User: How does this 69-residue minibinder sit on its target, a nucleoside 2-deoxyribosyltransferase from candidate-phyla bacteria?

Target: MKIFISHKFRGADKADLRIKLGEISFILEKNGHQTILYFRDKENWQTRNFPPGKVIKEAFKEIRKCDAVLALIDHRETSEGMLLEIGYAKALDKKIILLISKNLPSPTLEAIADKVLKFSNLKDFDKKLKNYGN

Starting design: MKKFSNLSKKERIKAIEEHFKEMMDDLRDIYKRKLKQTKDPKERKKLKKEFKDRAENQIEQYKYDLKQQ

The two are predicted to dock like this:
């Protein structure tokens, strides 16, 4: 599948985010998927301070080209950008995959997702991804 | 990156090794900076434990990745 990776950017530790998203994207690609990741692809792992309206419009363009959106839920705080991306993808009948840290329930997003992957570490995520067959 | 499934076994192993080195170097750099900014001995012990735990997880993933090739 071609997968758009949705994640919290504002307020995240950017160096930590790079490691986390680098690992997630590599796991997805090893399992035969292609990944679209704005922080990697458009910002080259650097903070560019693009206007929010431009960022979301570019995200919508990429989502239209994808088969799925994978949303990383690793913070308790609400991300407006992530909610807009998930809602847009849902309206386009794209597959919604939630990748959720075990201790962060998100009942509304879980109710509308096509797949919910709860994980404790990267090996656990990789195994669960293989078990679901892509 | 070129599709991983289109790589030879040798190329896949090289990609895994390069990815692991990059991620581990980044992890070391993060914790080196955090320790430079932290003076409290209790907080320094906590940071060293966090680094060890995260490094072990990355090593486990690396071993798993190699085993799958």
């Amino acid at each position: 599948m071609k997968i758009f990776i949705s994640h919290k950017f504002r307020g995240a530790d950017k160096a930590d985010l790079r490691i986390k998203l680098g690992e997630i994207s590599f796991i997805l690609e090893k399992n035969g998927h292609q990944t679209i990741l704005y922080f990697r692809d458009k910002e080259n792992w650097q903070t560019r301070n693009f206007p929010p309206g431009k960022v979301i419009k570019e995200a919508f363009k990429e989502i239209r080209k994808c088969d799925a959106v994978l949303a990383l839920i690793d913070h308790r705080e609400t991300s407006e950008g992530m909610l807009l991306e998930i809602g847009y993808a849902k309206a386009l009948d794209k597959k919604i995959i939630l990748l959720i840290s075990k201790n962060l329930p998100s009942p509304t997003l879980e109710a509308i997702a096509d797949k919910v992957l709860k994980f404790s570490n990267l090996k656990d995520f990789d195994k669960k991804l293989k078990n679901y067959g892509n | 990156m070129k599709k991983f499934s289109n790589l030879s076994k040798k190329e896949r192993i090289k990609a895994i090794e390069e990815h692991f080195k990059e991620m581990m170097d980044d992890l070391r750099d993060i914790y080196k900076r955090k320790l430079k900014q932290t003076k409290d001995p209790k907080e320094r012990k906590k940071l060293k434990k966090e680094f060890k735990d995260r490094a072990e997880n990355q090593i486990e993933q690396y071993k798993y990745d190699l085993k799958q090739q």

Model: Its first helix lies along target I19, E23 and F26, while its second reaches target D16, K30 and the stretch from L122 to K127. All structures and binding effects here are computed, not measured.

User: The first candidate mutates binder E22->K and D65->M. These pair with target R18 and K30, respectively. Keep or toss?

Model: Either; predicted binding is about the same, so the starting design remains the parent. M65 packs on target F26 and K30, but K22 puts a positive charge beside target R18. The effects may cancel.

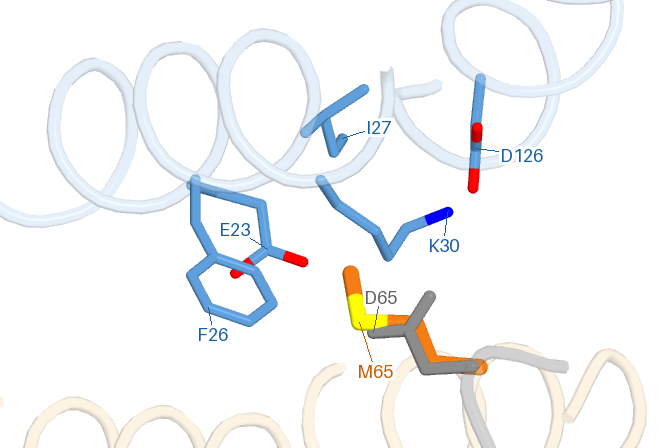
D65->M near target F26 and K30, with the old side chain gray, the new one orange and target residues blue. Dashes in these pictures mark polar contacts in a single prediction; the discussion ignores those that don't recur across predictions.

User: Binder A15 grazes target F26, and Q58 grazes target I19 and E23. Is A15->S with Q58->D enhancing, neutral or detrimental?

Model: Detrimental in the model, with no reliable pose. An aspartate near target E23 might be repelled.

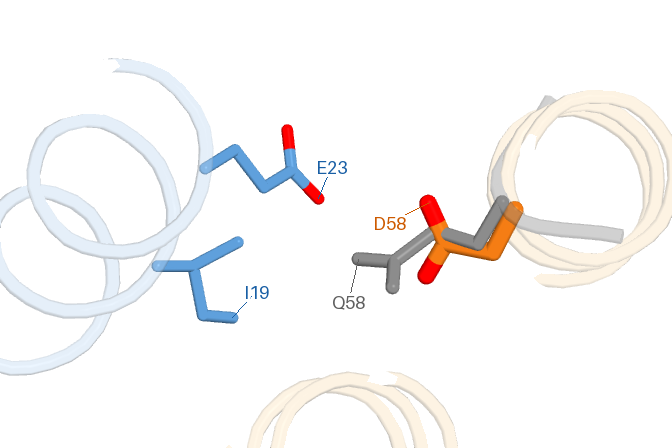
Q58->D with target I19 and E23.

User: Binder K3 touches target Q34, and R54 pairs with target D16. Is K3->L with R54->I better, worse or a tie?

Model: Far worse, as predicted, and the placement is uncertain. Isoleucine cannot form that salt bridge, a plausible cause.

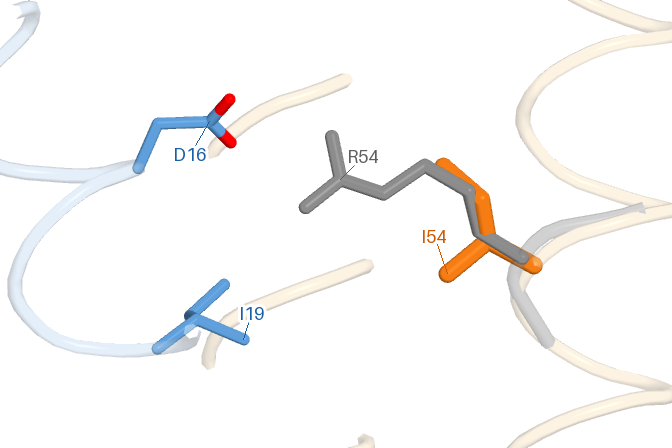
R54->I laid onto the parent's pose, with target D16 and I19.

User: Binder F4 rests on target K30, and I16 on target F26. Does F4->Q with I16->Y raise, lower or preserve binding?

Model: It lowers predicted binding sharply, leaving no dependable pose. Two hydrophobic contacts change together, so either could matter.

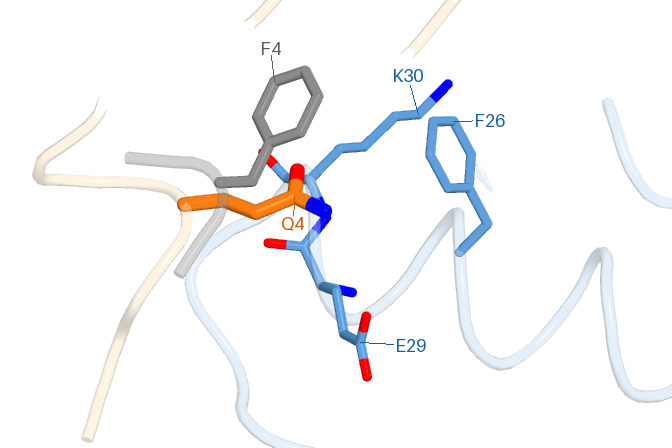
F4->Q with target F26, E29 and K30.

User: Binder M23 lies against target I19, G22 and E23, and D65 pairs with target K30 near D126. Keep or toss M23->Q with D65->Y?

Model: Keep; predicted binding improves, making this the parent. Q23 hydrogen-bonds to target E23 and the I19 backbone. Y65 packs on target F26 and K30 and also bonds to E23. Satisfying that carboxylate and removing an acid near target D126 may both help.

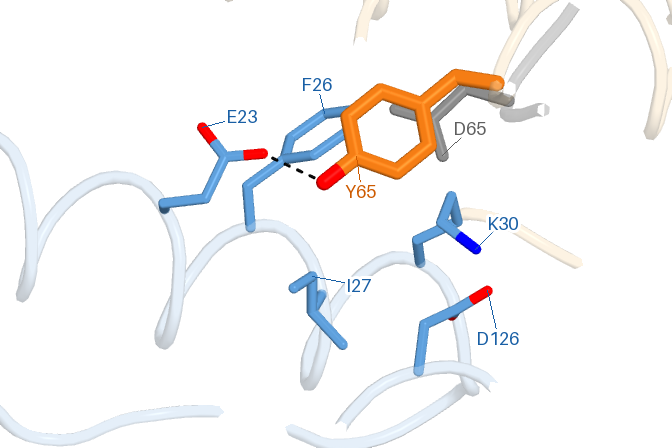
D65->Y with target E23, F26, K30 and D126.

User: Binder D26 pairs with target R18 and touches I19, while K34 brushes target D13. How would you classify D26->N with K34->L?

Model: Neutral by prediction, so the parent stays. N26 keeps the packing without the salt bridge, which seems dispensable. L34 makes no lasting contact.

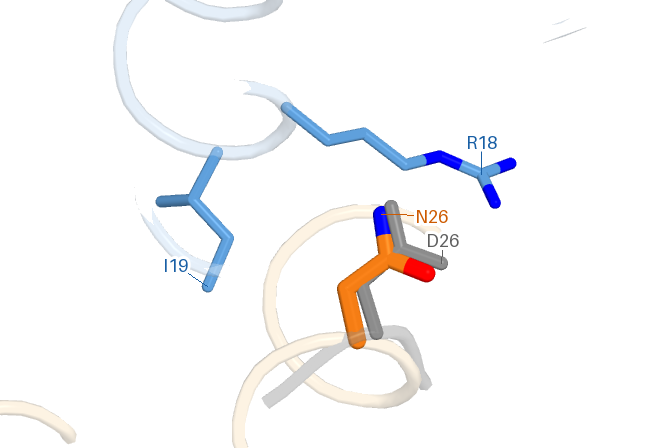
D26->N with target R18 and I19.

User: Binder H19 bonds to target E23 and packs on F26; Y64 bonds to target D126 and packs on K123. Which tag fits H19->R with Y64->Q?

Model: Far worse in the model, with no trustworthy pose. Losing both rings probably costs packing.

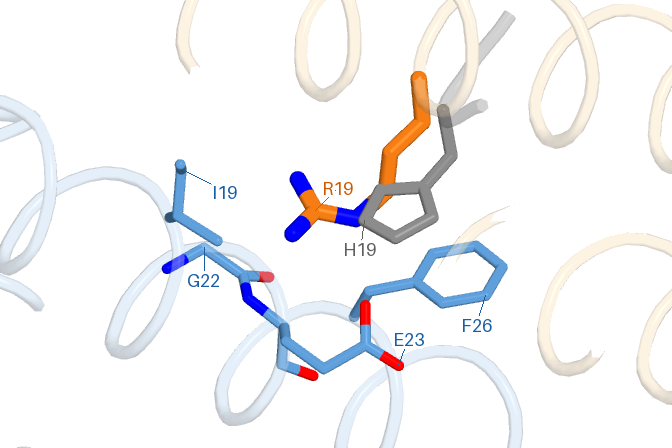
H19->R with target E23 and F26.

User: What do D26->Q and R28->K do to binding? Binder D26 pairs with target R18, and R28 has no steady partner.

Model: They raise predicted binding, and both carry forward. Q26 packs on target R18 and I19, K28 stays out of contact, and binder E22 regains a salt bridge to R18 that it had lost. Glutamine's longer reach may help, though its effect is not isolated.

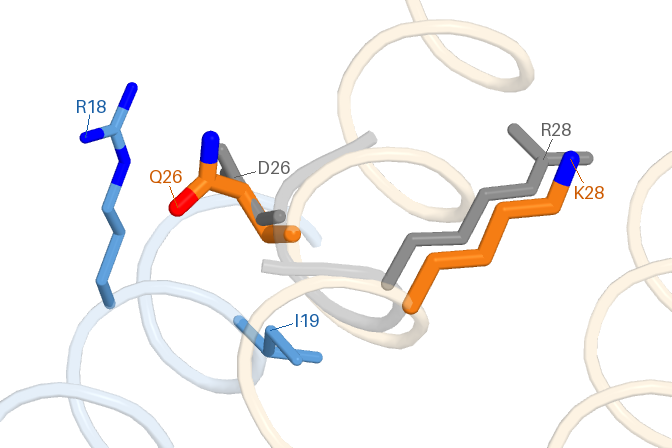
D26->Q and R28->K with target R18 and I19.

User: Binder S5 has no regular contact, and Q61 lies against target K123. Keep or toss S5->T with Q61->M?

Model: Keep; modelled binding improves, giving a new parent. M61 packs on target L122 as well as K123, while T5 only skims target K30 to G32. Methionine's hydrophobic contact is the likelier contributor.

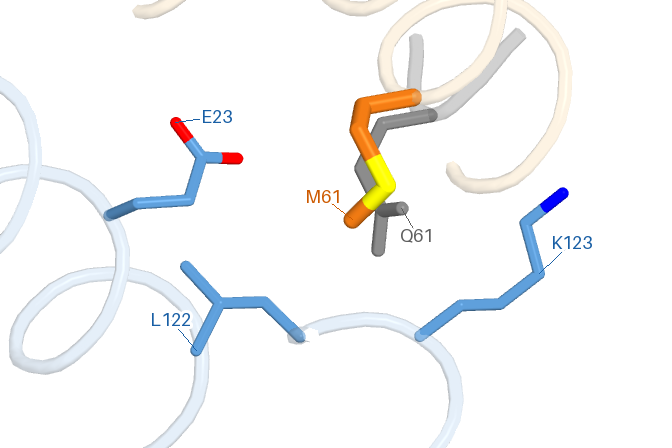
Q61->M with target L122 and K123.

User: Binder F4 now covers target F26 and K30, and Y64 bonds to target D126. What class is F4->N with Y64->F?

Model: Detrimental, the model says. N4 loses contact, and F64 still packs but lacks the hydroxyl for that bond. Either loss could explain it.

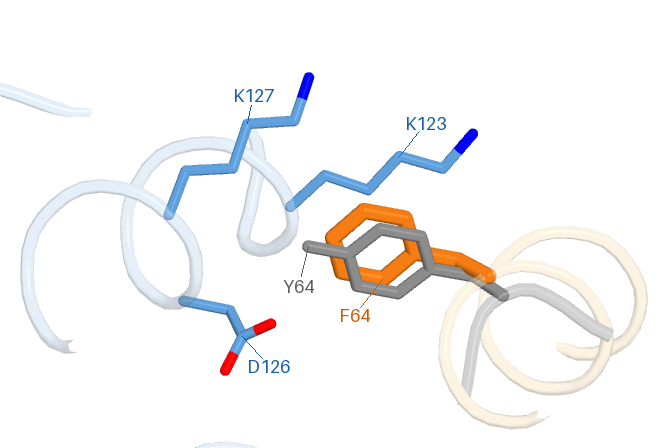
Y64->F with target K123, D126 and K127.

User: Binder K63 has no steady contact; Y65 spans target E23, F26, I27 and K30. Better, worse or tie for K63->E with Y65->D?

Model: Far worse, by prediction. Neither new residue engages the target, and binder M61 and Y64 lose some packing. The tyrosine probably anchors this helix.

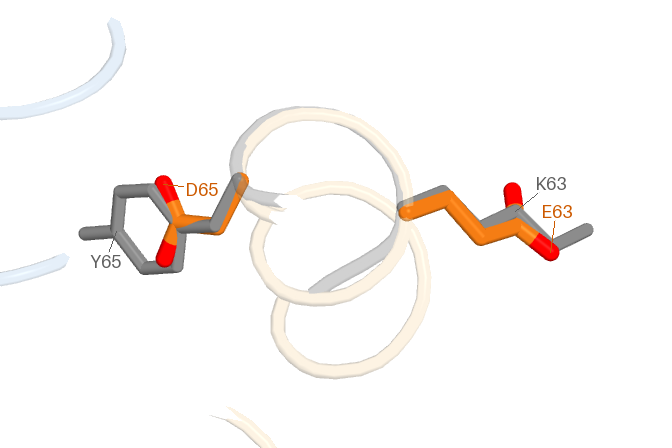
Y65->D and K63->E, with the parent laid onto the new pose.

User: Binder K3 just reaches target G32, and A15 target F26. Does K3->N with A15->P raise, lower or preserve binding?

Model: It lowers predicted binding greatly. The contacts hardly change and don't explain it, but proline may disrupt the first helix.

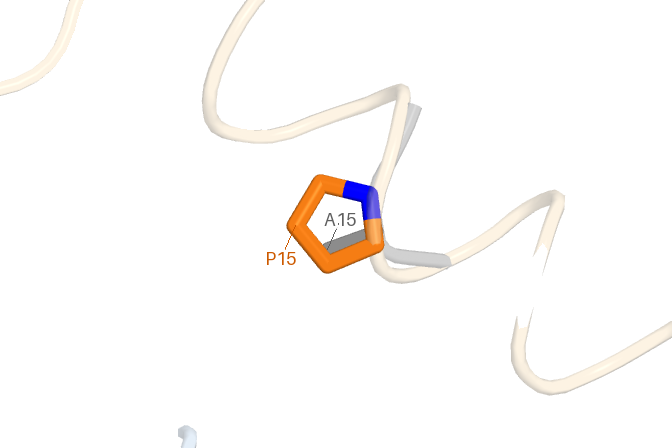
A15->P in the binder's first helix.

User: Binder Q23 bonds to target I19 and E23, and R54 pairs with target D16. Keep or toss Q23->R with R54->Q?

Model: Toss; modelled binding is far weaker. R23 touches only target G22, and Q54 has no steady partner. Losing the hydrogen bonds and salt bridge together is the likely cause.

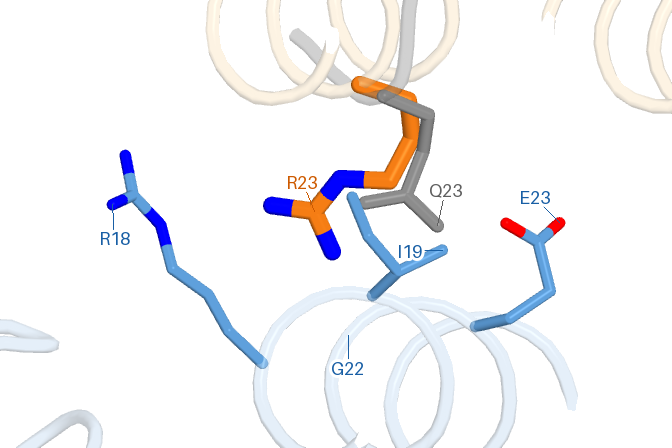
Q23->R with target I19, G22 and E23.

User: Binder I16 packs on target F26, and I30 on target A15 and I19. How does I16->E with I30->V classify?

Model: Strongly detrimental in the model. E16 loses contact, V30 touches target A15 and D16, and the pose shifts, pulling binder H19 off target E23. A charge probably suits the F26 patch poorly.

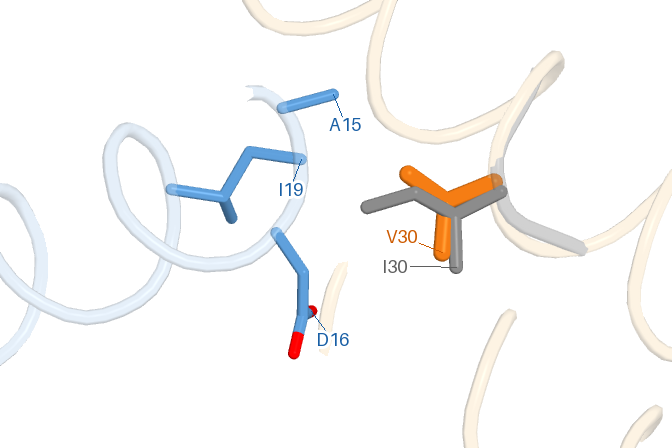
I30->V with target A15, D16 and I19, the parent laid onto the new pose.

User: Binder H19 bonds to target E23, and R54 pairs with target D16. Your tag for H19->Y with R54->Q?

Model: Worse, as computed. Y19 packs on target E23 and F26 without the hydrogen bond, and the salt bridge goes. Every candidate replacing binder R54 has fared worse, though always with a second mutation.

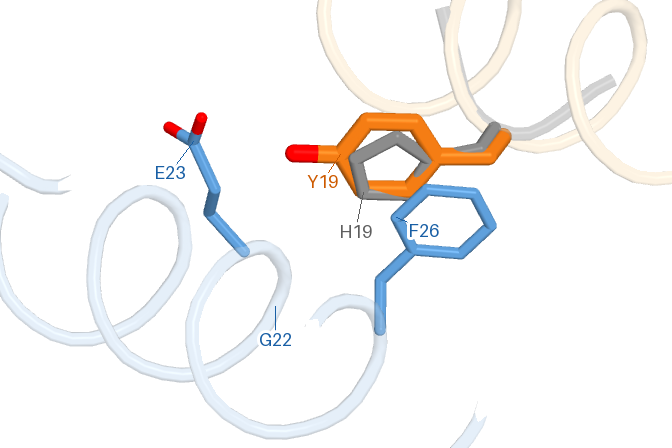
H19->Y with target E23 and F26.

User: Binder A15 skims target F26, and I30 rests on target A15 and I19. Where do A15->S and I30->Y leave binding?

Model: They roughly preserve predicted binding, and the parent stays. S15 still skims target F26, while Y30 packs on target D13, A15 and D16, so there seems to be room for a ring. Serine's tolerance here hints that Q58->D caused the earlier drop.

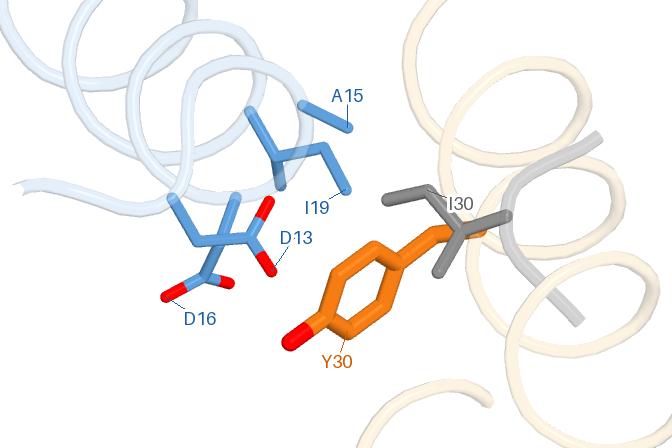
I30->Y with target D13, A15 and D16.

User: Binder K3 brushes target G32, and F4 packs on target F26 and K30. Keep or toss K3->Q with F4->H?

Model: Toss; predicted binding worsens. Neither new residue holds a contact, suggesting that a more polar ring cannot stand in for phenylalanine.

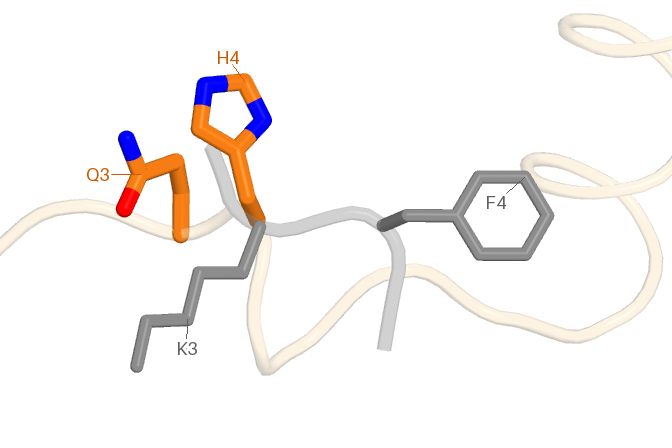
F4->H and K3->Q, with the parent laid onto the new pose.

User: Binder A15 lightly touches target F26, and Q23 bonds to target I19 and E23. Enhancing, neutral or detrimental for A15->Y with Q23->S?

Model: Detrimental, by prediction. Y15 packs on target F26 and bonds to E29, but S23 seems too short for glutamine's hydrogen bonds, which may outweigh that gain.

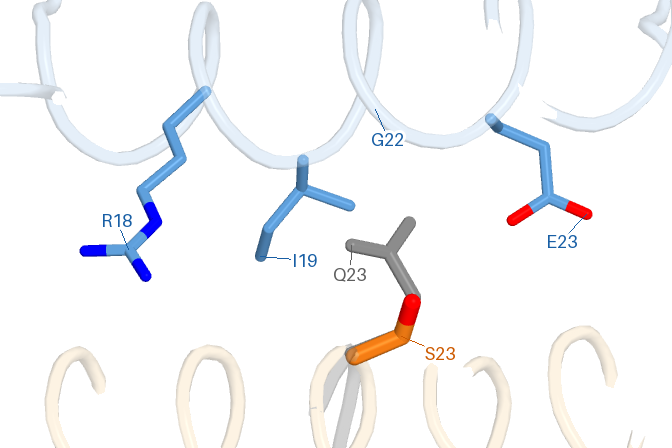
Q23->S with target I19 and E23.

User: Which design comes out best?

Model: The one carrying S5->T, M23->Q, D26->Q, R28->K, Q61->M and D65->Y, predicted to bind far better than the start.

Final design: MKKFTNLSKKERIKAIEEHFKEQMDQLKDIYKRKLKQTKDPKERKKLKKEFKDRAENQIEMYKYYLKQQ

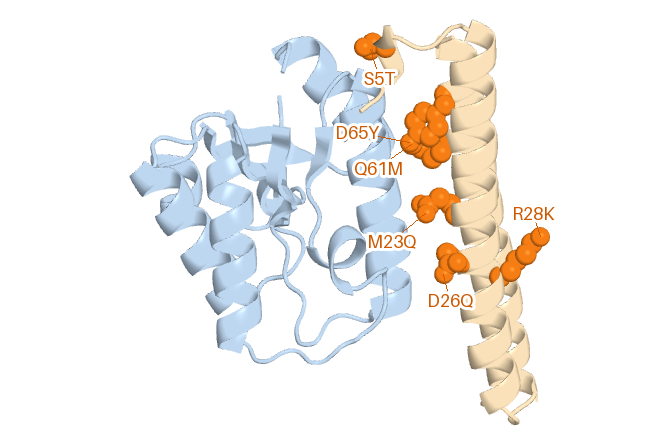
The final complex, with the target pale blue, the binder pale orange and mutated side chains as orange spheres.

User: What does this target want from a binder?

Model: The predictions favor hydrogen bonds to target E23 from binder H19, Q23 and Y65, with binder F4, I16 and Y65 packing around target F26. They also favor binder R54 opposite target D16, M61 against target L122, and Y64 bonding to target D126. Binder position 26 does well with a neutral amide, and position 30 accepts isoleucine or tyrosine.

They disfavor polar replacements at binder position 4, acids at 16, 58 or 65, proline in the first helix, and arginine or serine at 23. Since the mutations came in pairs, each single-position preference is an inference.